Interviewer: The target is a DUF600 family protein from Eubacteriales: MIFEDAFTEKQSEIISMFLEVIGDNVDTIYVFIQSDEWSAMETCAFGVKGSILGNLEAGISDKDILEIFDVIEDEIIPELEDICKEYDMPMPQEFRYVYNVASGAFDSNYRYGEELSALEDYNSGIEAQKWIDSFKV

The starting design is a 78-residue minibinder: MLTEEEVLERVRKALSTLAFLSLQPSSEESEELKQETLEEVAELFGVTVEEVREAFAETMEKGLSAKDFYEALLRARQ

The predicted pose of the binder on its target:
């Protein structure tokens, strides 16, 4: 198994968890993850009939979302770190996912610690909100 | 008895929960979860819930670093 296969397979487990909690009304899943040794910040949004909604508006409880975030931090992130270490690849500190439910199209974008530390005013909450807002009409 | 590592991990998770809940509209569920999380941190550090709320607000402004949150909580304890 090559690095890209191992890394992508682990990331798809995140999407699978969201697929188990969304209703039929959700057509797109947006996930923002910032994680490093000292920080964890996750948020998400859901495409519904041309709108981008928070989980409560999309019919998904805060508890269900927080349980997914717990698994991301307790299991998925450490496993991704182990994969990166095994293949001598850098570990991203910021992940941005867009998943289309009908097509299965999965778009992922990463930023790394060098990039983030070079930003004078980095705030993961502001970055996440700006990113999610960029998809709104 | 918690180690420093265990305390840091609890702080990191608490920050994640508070940040997520603060980025979206309030609900009765979200306010209950926020309050529970604030109370857990307050008990962990021996500070008031208001002091935790202030530390979180400072951290939100600075970039949501758990290191900054931990340091702000240590300052409140003194």
């Amino acid at each position: 198994m090559i690095f890209e296969d191992a890394f992508t397979e682990k990331q798809s487990e995140i999407i699978s968890m969201f697929l188990e909690v969304i209703g039929d009304n959700v057509d797109t899943i947006y996930v923002f993850i910032q994680s490093d040794e000292w920080s964890a910040m996750e948020t998400c949004a859901f495409g519904v009939k041309g709108s981008i909604l928070g989980n409560l508006e999309a019919g998904i409880s805060d508890k269900d979302i927080l349980e997914i975030f717990d698994v991301i931090e307790d299991e998925i992130i450490p496993e991704l770190e182990d994969i990166c270490k095994e293949y001598d690849m850098p570990m991203p500190q910021e992940f941005r996912y867009v998943y289309n439910v009908a097509s299965g199209a999965f778009d992922s974008n990463y930023r790394y610690g060098e990039e983030l530390s070079a930003l004078e005013d980095y705030n993961s909450g502001i970055e996440a909100q700006k990113w999610i807002d960029s998809f709104k009409v | 008895m918690l180690t420093e590592e265990e305390v840091l991990e609890r702080v990191r998770k608490a920050l994640s929960t508070l940040a997520f809940l603060s980025l979206q509209p309030s609900s009765e569920e979200s306010e209950e979860l926020k309050q529970e999380t604030l109370e857990e941190v307050a008990e962990l550090f021996g500070v008031t819930v208001e002091e935790v709320r202030e530390a979180f607000a400072e951290t939100m402004e600075k970039g949501l670093s758990a290191k900054d949150f931990y340091e702000a909580l240590l300052r409140a304890r003194q």

Where do they meet?

Designer: Mainly along the binder's first helix. It lies against the target's stretch from D36 to T43, including the aromatic W38, and a target helix bearing hydrophobic I65, L66 and F69 among acidic D62, D70, E73 and D74. All structures and outcomes here come from computational predictions of the interface, not measurements.

Interviewer: Each variant changes the parent, the best binder so far. Take F20Y, where the phenylalanine packs against target T43, I65, L66 and F69.

Designer: Predicted affinity is lower. Tyrosine hydrogen-bonds to target N55 and reaches C44, but loses L66. Its hydroxyl probably pulls the ring from a better hydrophobic fit.

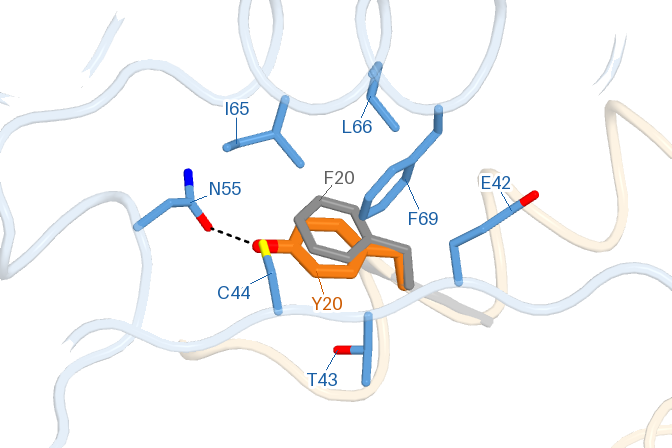
F20Y near target T43, N55, I65, L66 and F69, with the old side chain gray, the new one orange and target residues blue. Only one of the repeated predictions is pictured each time, with dashes for its possible hydrogen bonds; the text follows the consensus of the predictions, so the two can differ.

Interviewer: What about L64I? This loop leucine only grazes target S39, M41 and N123 through G125.

Designer: It is predicted to strengthen binding and becomes the parent. Isoleucine packs against target M41 and N123, and its backbone hydrogen-bonds to S39. Branching nearer the backbone may seat the loop more snugly.

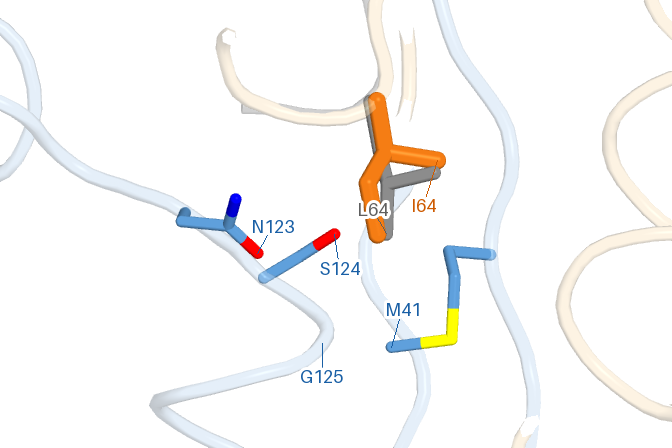
L64I beside target M41, N123, S124 and G125.

Interviewer: And F20G, L21F and E29D? Binder F20 fills its hydrophobic patch, L21 rests on target D62, and E29 hydrogen-bonds to the backbone of target D62 and K63.

Designer: The variant is predicted to bind far worse, with no reliable placement on the target. Glycine removes the ring and favors helices poorly, a plausible cause, though the swaps can't be separated.

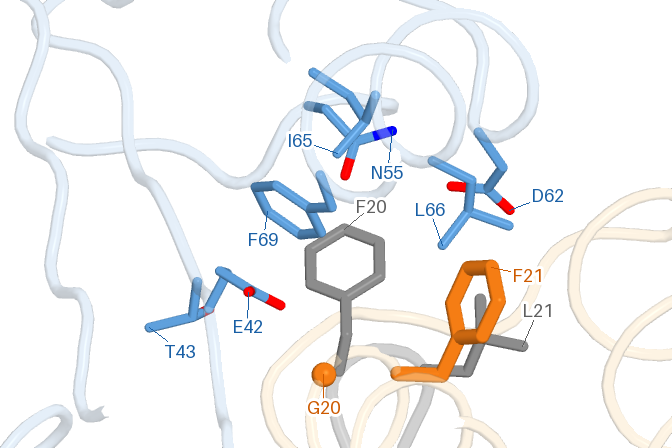
F20G and L21F with target T43, D62, I65, L66 and F69.

Interviewer: Consider L23A, S27D and A66M. The leucine skims target M41, G125 and Q129, the serine skims L56 and D62, and the alanine shares a backbone hydrogen bond with target W38.

Designer: They are expected to reduce affinity. Methionine keeps that bond and packs on target W38, but A23 loses steady contact and D27 sits near target D62. Lost packing and charge repulsion may outweigh the gain.

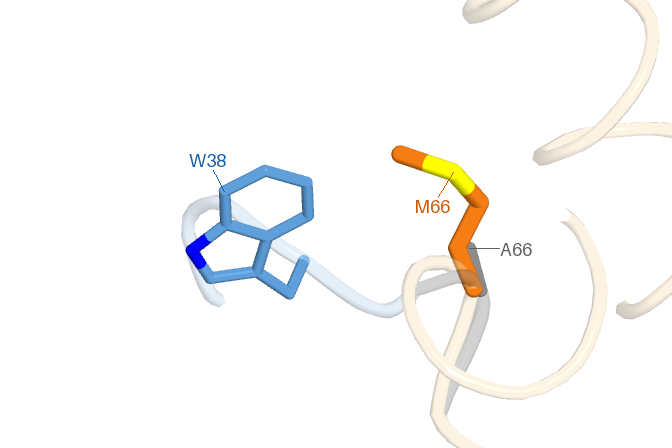
A66M beside target W38.

Interviewer: How about T17I, E61A and S65N? The threonine packs on target L66, while the others lightly touch target N123 and W38/S39, respectively.

Designer: Predicted affinity is higher, so all three carry forward. Their contacts hardly change, though binder K13 gains a salt bridge to target D70 and binder I64 loses its hydrogen bond. Isoleucine plausibly suits the nonpolar L66 better, but no swap is isolated.

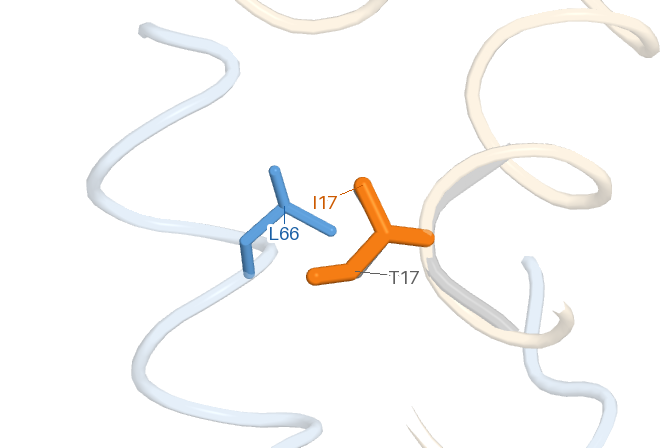
T17I beside target L66.

Interviewer: Take S16I, L21M, E29M and M60Y. Binder S16 hydrogen-bonds to target A40 and E42, L21 and E29 engage target D62, and M60's backbone bonds to target N123.

Designer: This set is predicted to weaken binding. I16 trades hydrogen bonds for packing on target A40, F69 and E73, and M29 loses steady contact, while M21 and Y60 keep their partners. The lost polar contacts, including binder K13's bridge to target D70, probably matter.

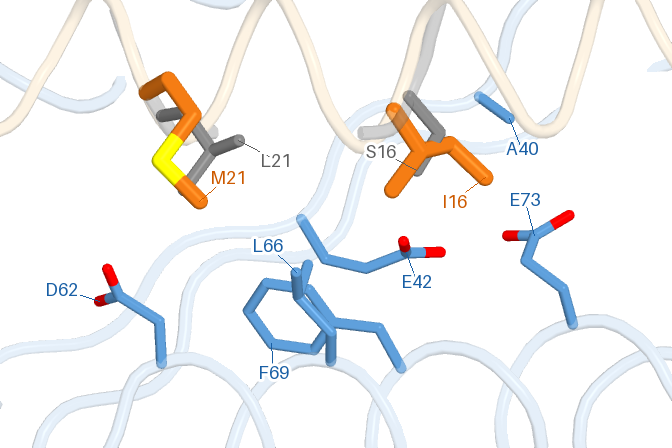
S16I and L21M with target A40, E42, D62, F69 and E73.

Interviewer: What if F20M alone replaces the ring on target T43, I65, L66 and F69?

Designer: Predicted affinity is much lower, and the parent stays. Methionine retains the three hydrophobic partners but misses target T43. A flexible chain seems a poor substitute for a broad, rigid ring.

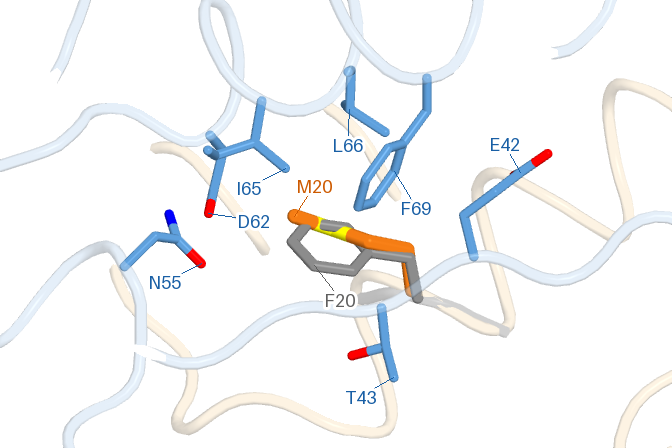
F20M among target T43, I65, L66 and F69.

Interviewer: And A19L, L23I, E29L and I64F? Binder A19 grazes target M41, I64 packs on it, L23 meets target G125, and E29 holds the target backbone at D62 and K63.

Designer: They are predicted to be strongly deleterious. L19 gains target M41 and I23 shifts to T43, but F64 loses its packing and L29 has no steady partner. The ring may be too bulky there, and leucine can't replace glutamate's hydrogen bonds.

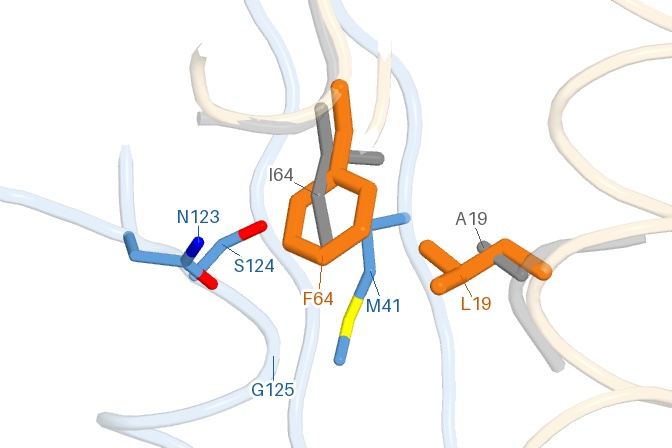
I64F and A19L near target M41, N123, S124 and G125.

Interviewer: Consider F20S, L33R, M60Q and G63L. Binder F20 occupies its patch, L33 skims target D62 and L66, M60 bonds to target N123, and G63 lies loosely by that same loop.

Designer: The variant is predicted to bind much worse, and no trustworthy complex emerges. Small, polar serine probably leaves the hydrophobic patch uncovered, though the other swaps could contribute.

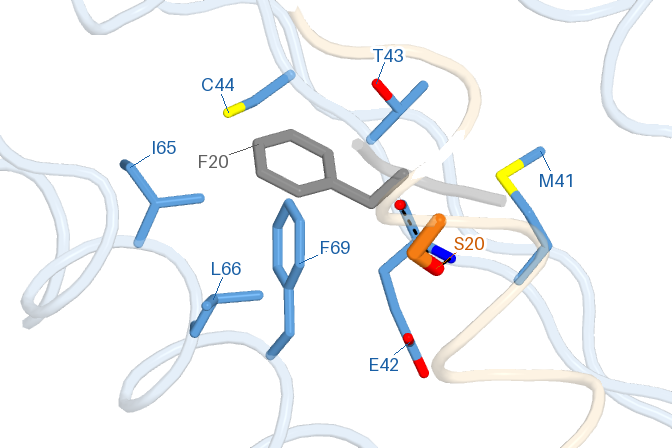
F20S with target T43, I65, L66 and F69.

Interviewer: What about L8F, P25E, S26D and M60F? The leucine packs on target W38, the proline grazes L56, the serine has no steady partner, and the methionine bonds to target N123.

Designer: Together they are expected to enhance affinity, giving a new parent. F8 keeps target W38, perhaps benefiting from aromatic contact, and F60 keeps the backbone bond. D26 stays free, and E25 sits near like-charged target E57. Binder L21, Q24 and E29 gain contacts with target L66, T43 and S61, respectively, so the benefit may be indirect.

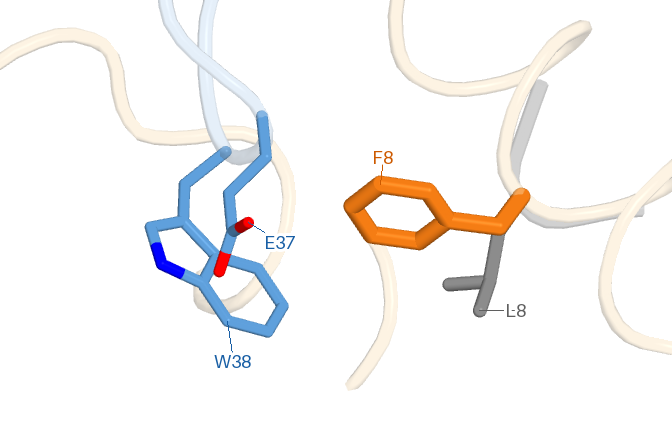
L8F beside target E37 and W38.

Interviewer: Take Q24M, E25W, S27Y and F60Q. Binder Q24 hydrogen-bonds to target T43, E25 neighbors E57, S27 skims L56 and D62, and F60 bonds to target N123.

Designer: Predicted affinity is lower. Yet M24 packs on target T43, A128, Q129 and I132, W25 reaches C44, A45, L53 and G54, Y27 engages G54, L56 and E57, and Q60 keeps its bond. Losses along the binder's first helix, including R12's bond to target S35, may outweigh these peripheral gains.

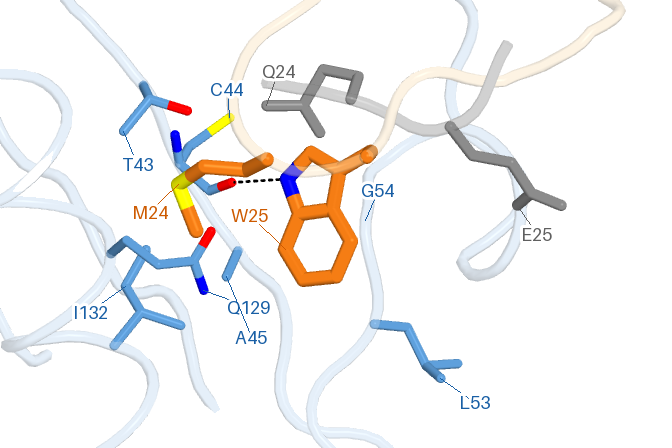
E25W and Q24M with target T43, C44, A45, L53, Q129 and I132.

Interviewer: And L21Y, S30Q, F60L and A61K? Binder L21 packs on target D62 and L66, S30 grazes D62, F60 bonds to target N123, and A61 grazes it.

Designer: They are predicted to weaken binding greatly. Q30 gains target L56 and the others keep their partners. However, binder R12 loses bonds to target S35 and D36, and I17 leaves target L66, suggesting a shifted helix.

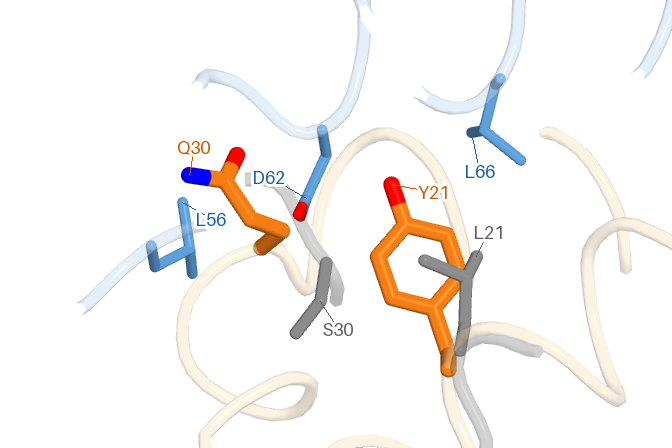
L21Y and S30Q near target L56, D62 and L66.

Interviewer: How about I17Q, E29A and I64V? Binder I17 rests on target L66, E29 engages target S61 through K63, and I64 packs on M41 and N123.

Designer: The variant is predicted to bind worse. Q17 still meets target L66, but A29 loses the hydrogen bonds and V64 only brushes its neighbors. Both shorter side chains probably lack the reach.

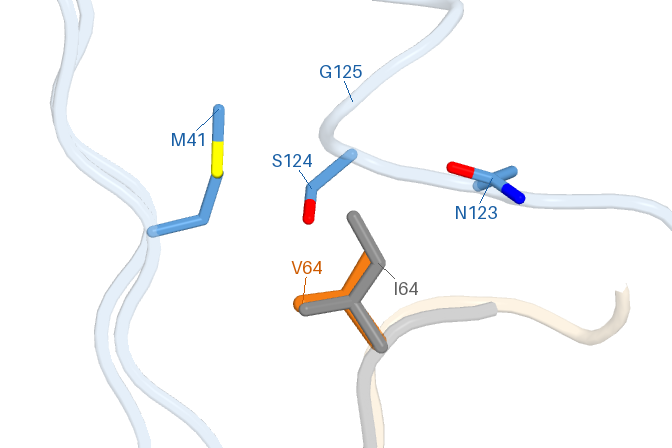
I64V beside target M41, N123, S124 and G125.

Interviewer: Consider K13R, F60H and K62A. Binder K13 bridges to target D70 and D74, F60 bonds to N123, and binder K62 skims target Y122 and N123.

Designer: They are expected to reduce affinity sharply. R13 keeps target D70 and packs on E73 but loses D74, H60 loses the backbone bond, and A62 remains marginal. Preserving the positive charge may not preserve its geometry, though binder L21 and L23 also lose packing.

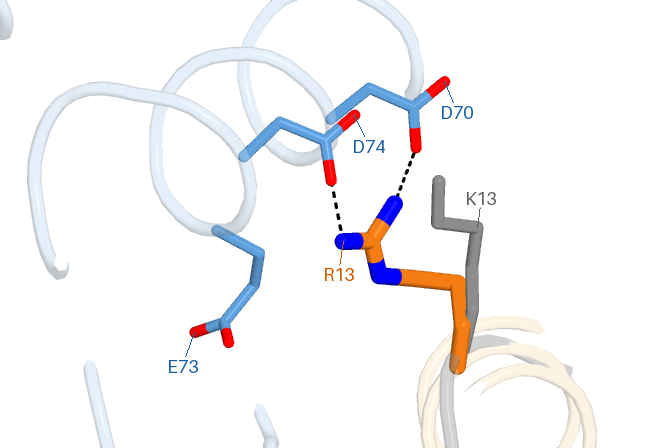
K13R near target D70, E73 and D74.

Interviewer: What about F20M with E29N and N65Q? Binder F20 and E29 hold their usual sites, and N65 grazes target W38 and S39.

Designer: Predicted affinity is far lower. M20 again misses target T43, N29 loses steady contact, and Q65 changes little. Given its effect alone, F20M could explain much of this.

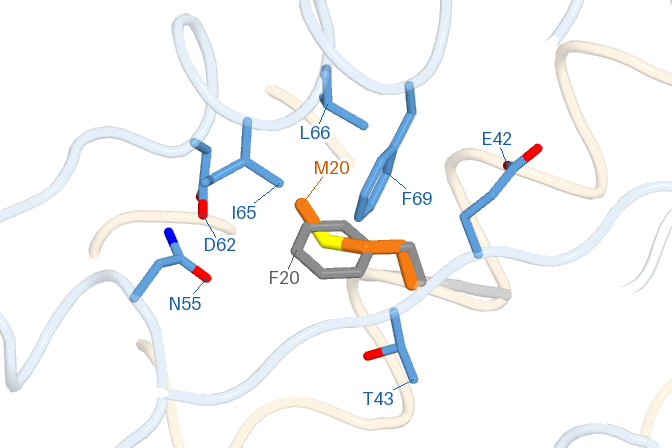
F20M with target T43, N55, I65, L66 and F69.

Interviewer: And F20M with L21F, F60Y and K62Q? Binder F20 and L21 share target L66, while binder F60 and K62 sit by target N123.

Designer: This too is predicted to be strongly deleterious. M20 retains only target L66 and F69, F21 and Y60 keep their partners, and Q62 has none that lasts. A neighboring ring apparently can't replace the one at 20.

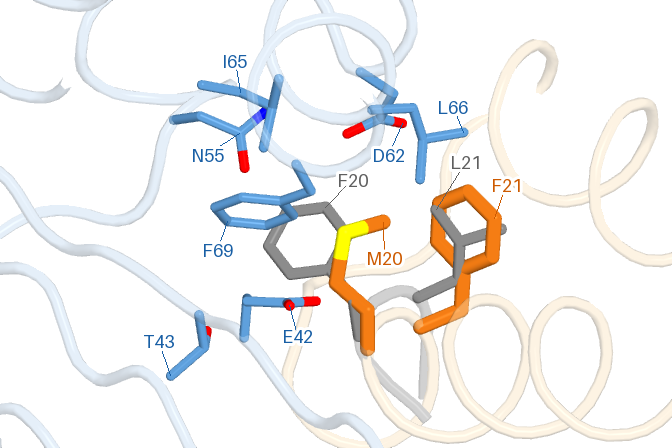
F20M and L21F among target T43, D62, I65, L66 and F69.

Interviewer: Take R12K, L23A and I64E. The arginine bonds to target S35, D36 and S39 and bridges to E73. The leucine packs on target T43 and G125, the isoleucine on M41 and N123.

Designer: The variant is predicted to bind far worse. K12 keeps some packing, but of those bonds only the one to target D36, probably because lysine lacks arginine's spread of donors. A23 and E64 both lose their packing.

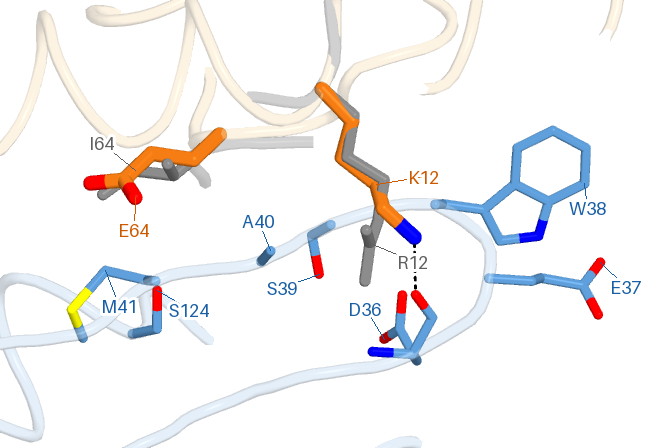
R12K and I64E with target D36, S39, A40 and M41.

Interviewer: What of K13Y, A19L, E29Y and N65K? Binder K13 bridges to target D70 and D74, E29 engages S61 through K63, and A19 and N65 graze target M41 and W38/S39, respectively.

Designer: Predicted affinity is much lower, with no dependable pose. Replacing two charged anchors with bulky rings is a plausible, unconfirmed cause.

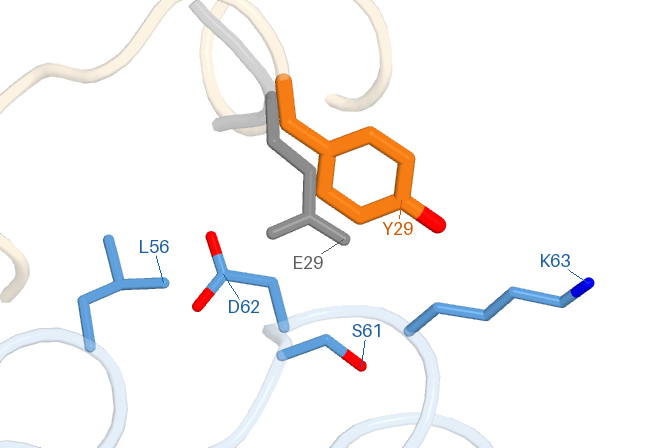
E29Y near target L56, S61, D62 and K63.

Interviewer: Which design comes out best?

Designer: The one carrying L8F, T17I, P25E, S26D, M60F, E61A, L64I and S65N. It is predicted to bind far better than the start, with a confidently modelled interface: MLTEEEVFERVRKALSILAFLSLQEDSEESEELKQETLEEVAELFGVTVEEVREAFAETFAKGINAKDFYEALLRARQ

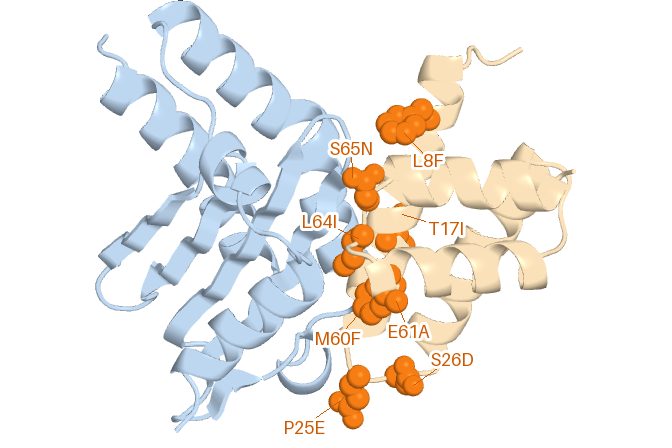
The final complex, with the target pale blue, the binder pale orange and side chains that differ from the start as orange spheres.

Interviewer: So what does this target want?

Designer: The predictions favor phenylalanine at binder position 20, on target T43, I65, L66 and F69, and isoleucine at 64, against target M41 and N123. Single swaps support both. Combined swaps suggest hydrophobic side chains at 8, 17, 21 and 23, arginine at 12 for the target backbone and E73, lysine at 13 for D70 and D74, and glutamate at 29 for the target backbone at D62 and K63. Binder positions 60 and 66 contribute backbone bonds to target N123 and W38.

The predictions disfavor replacing F20, putting bulk, charge or a shorter chain at 64, and adding peripheral contacts at the expense of the first helix's fit.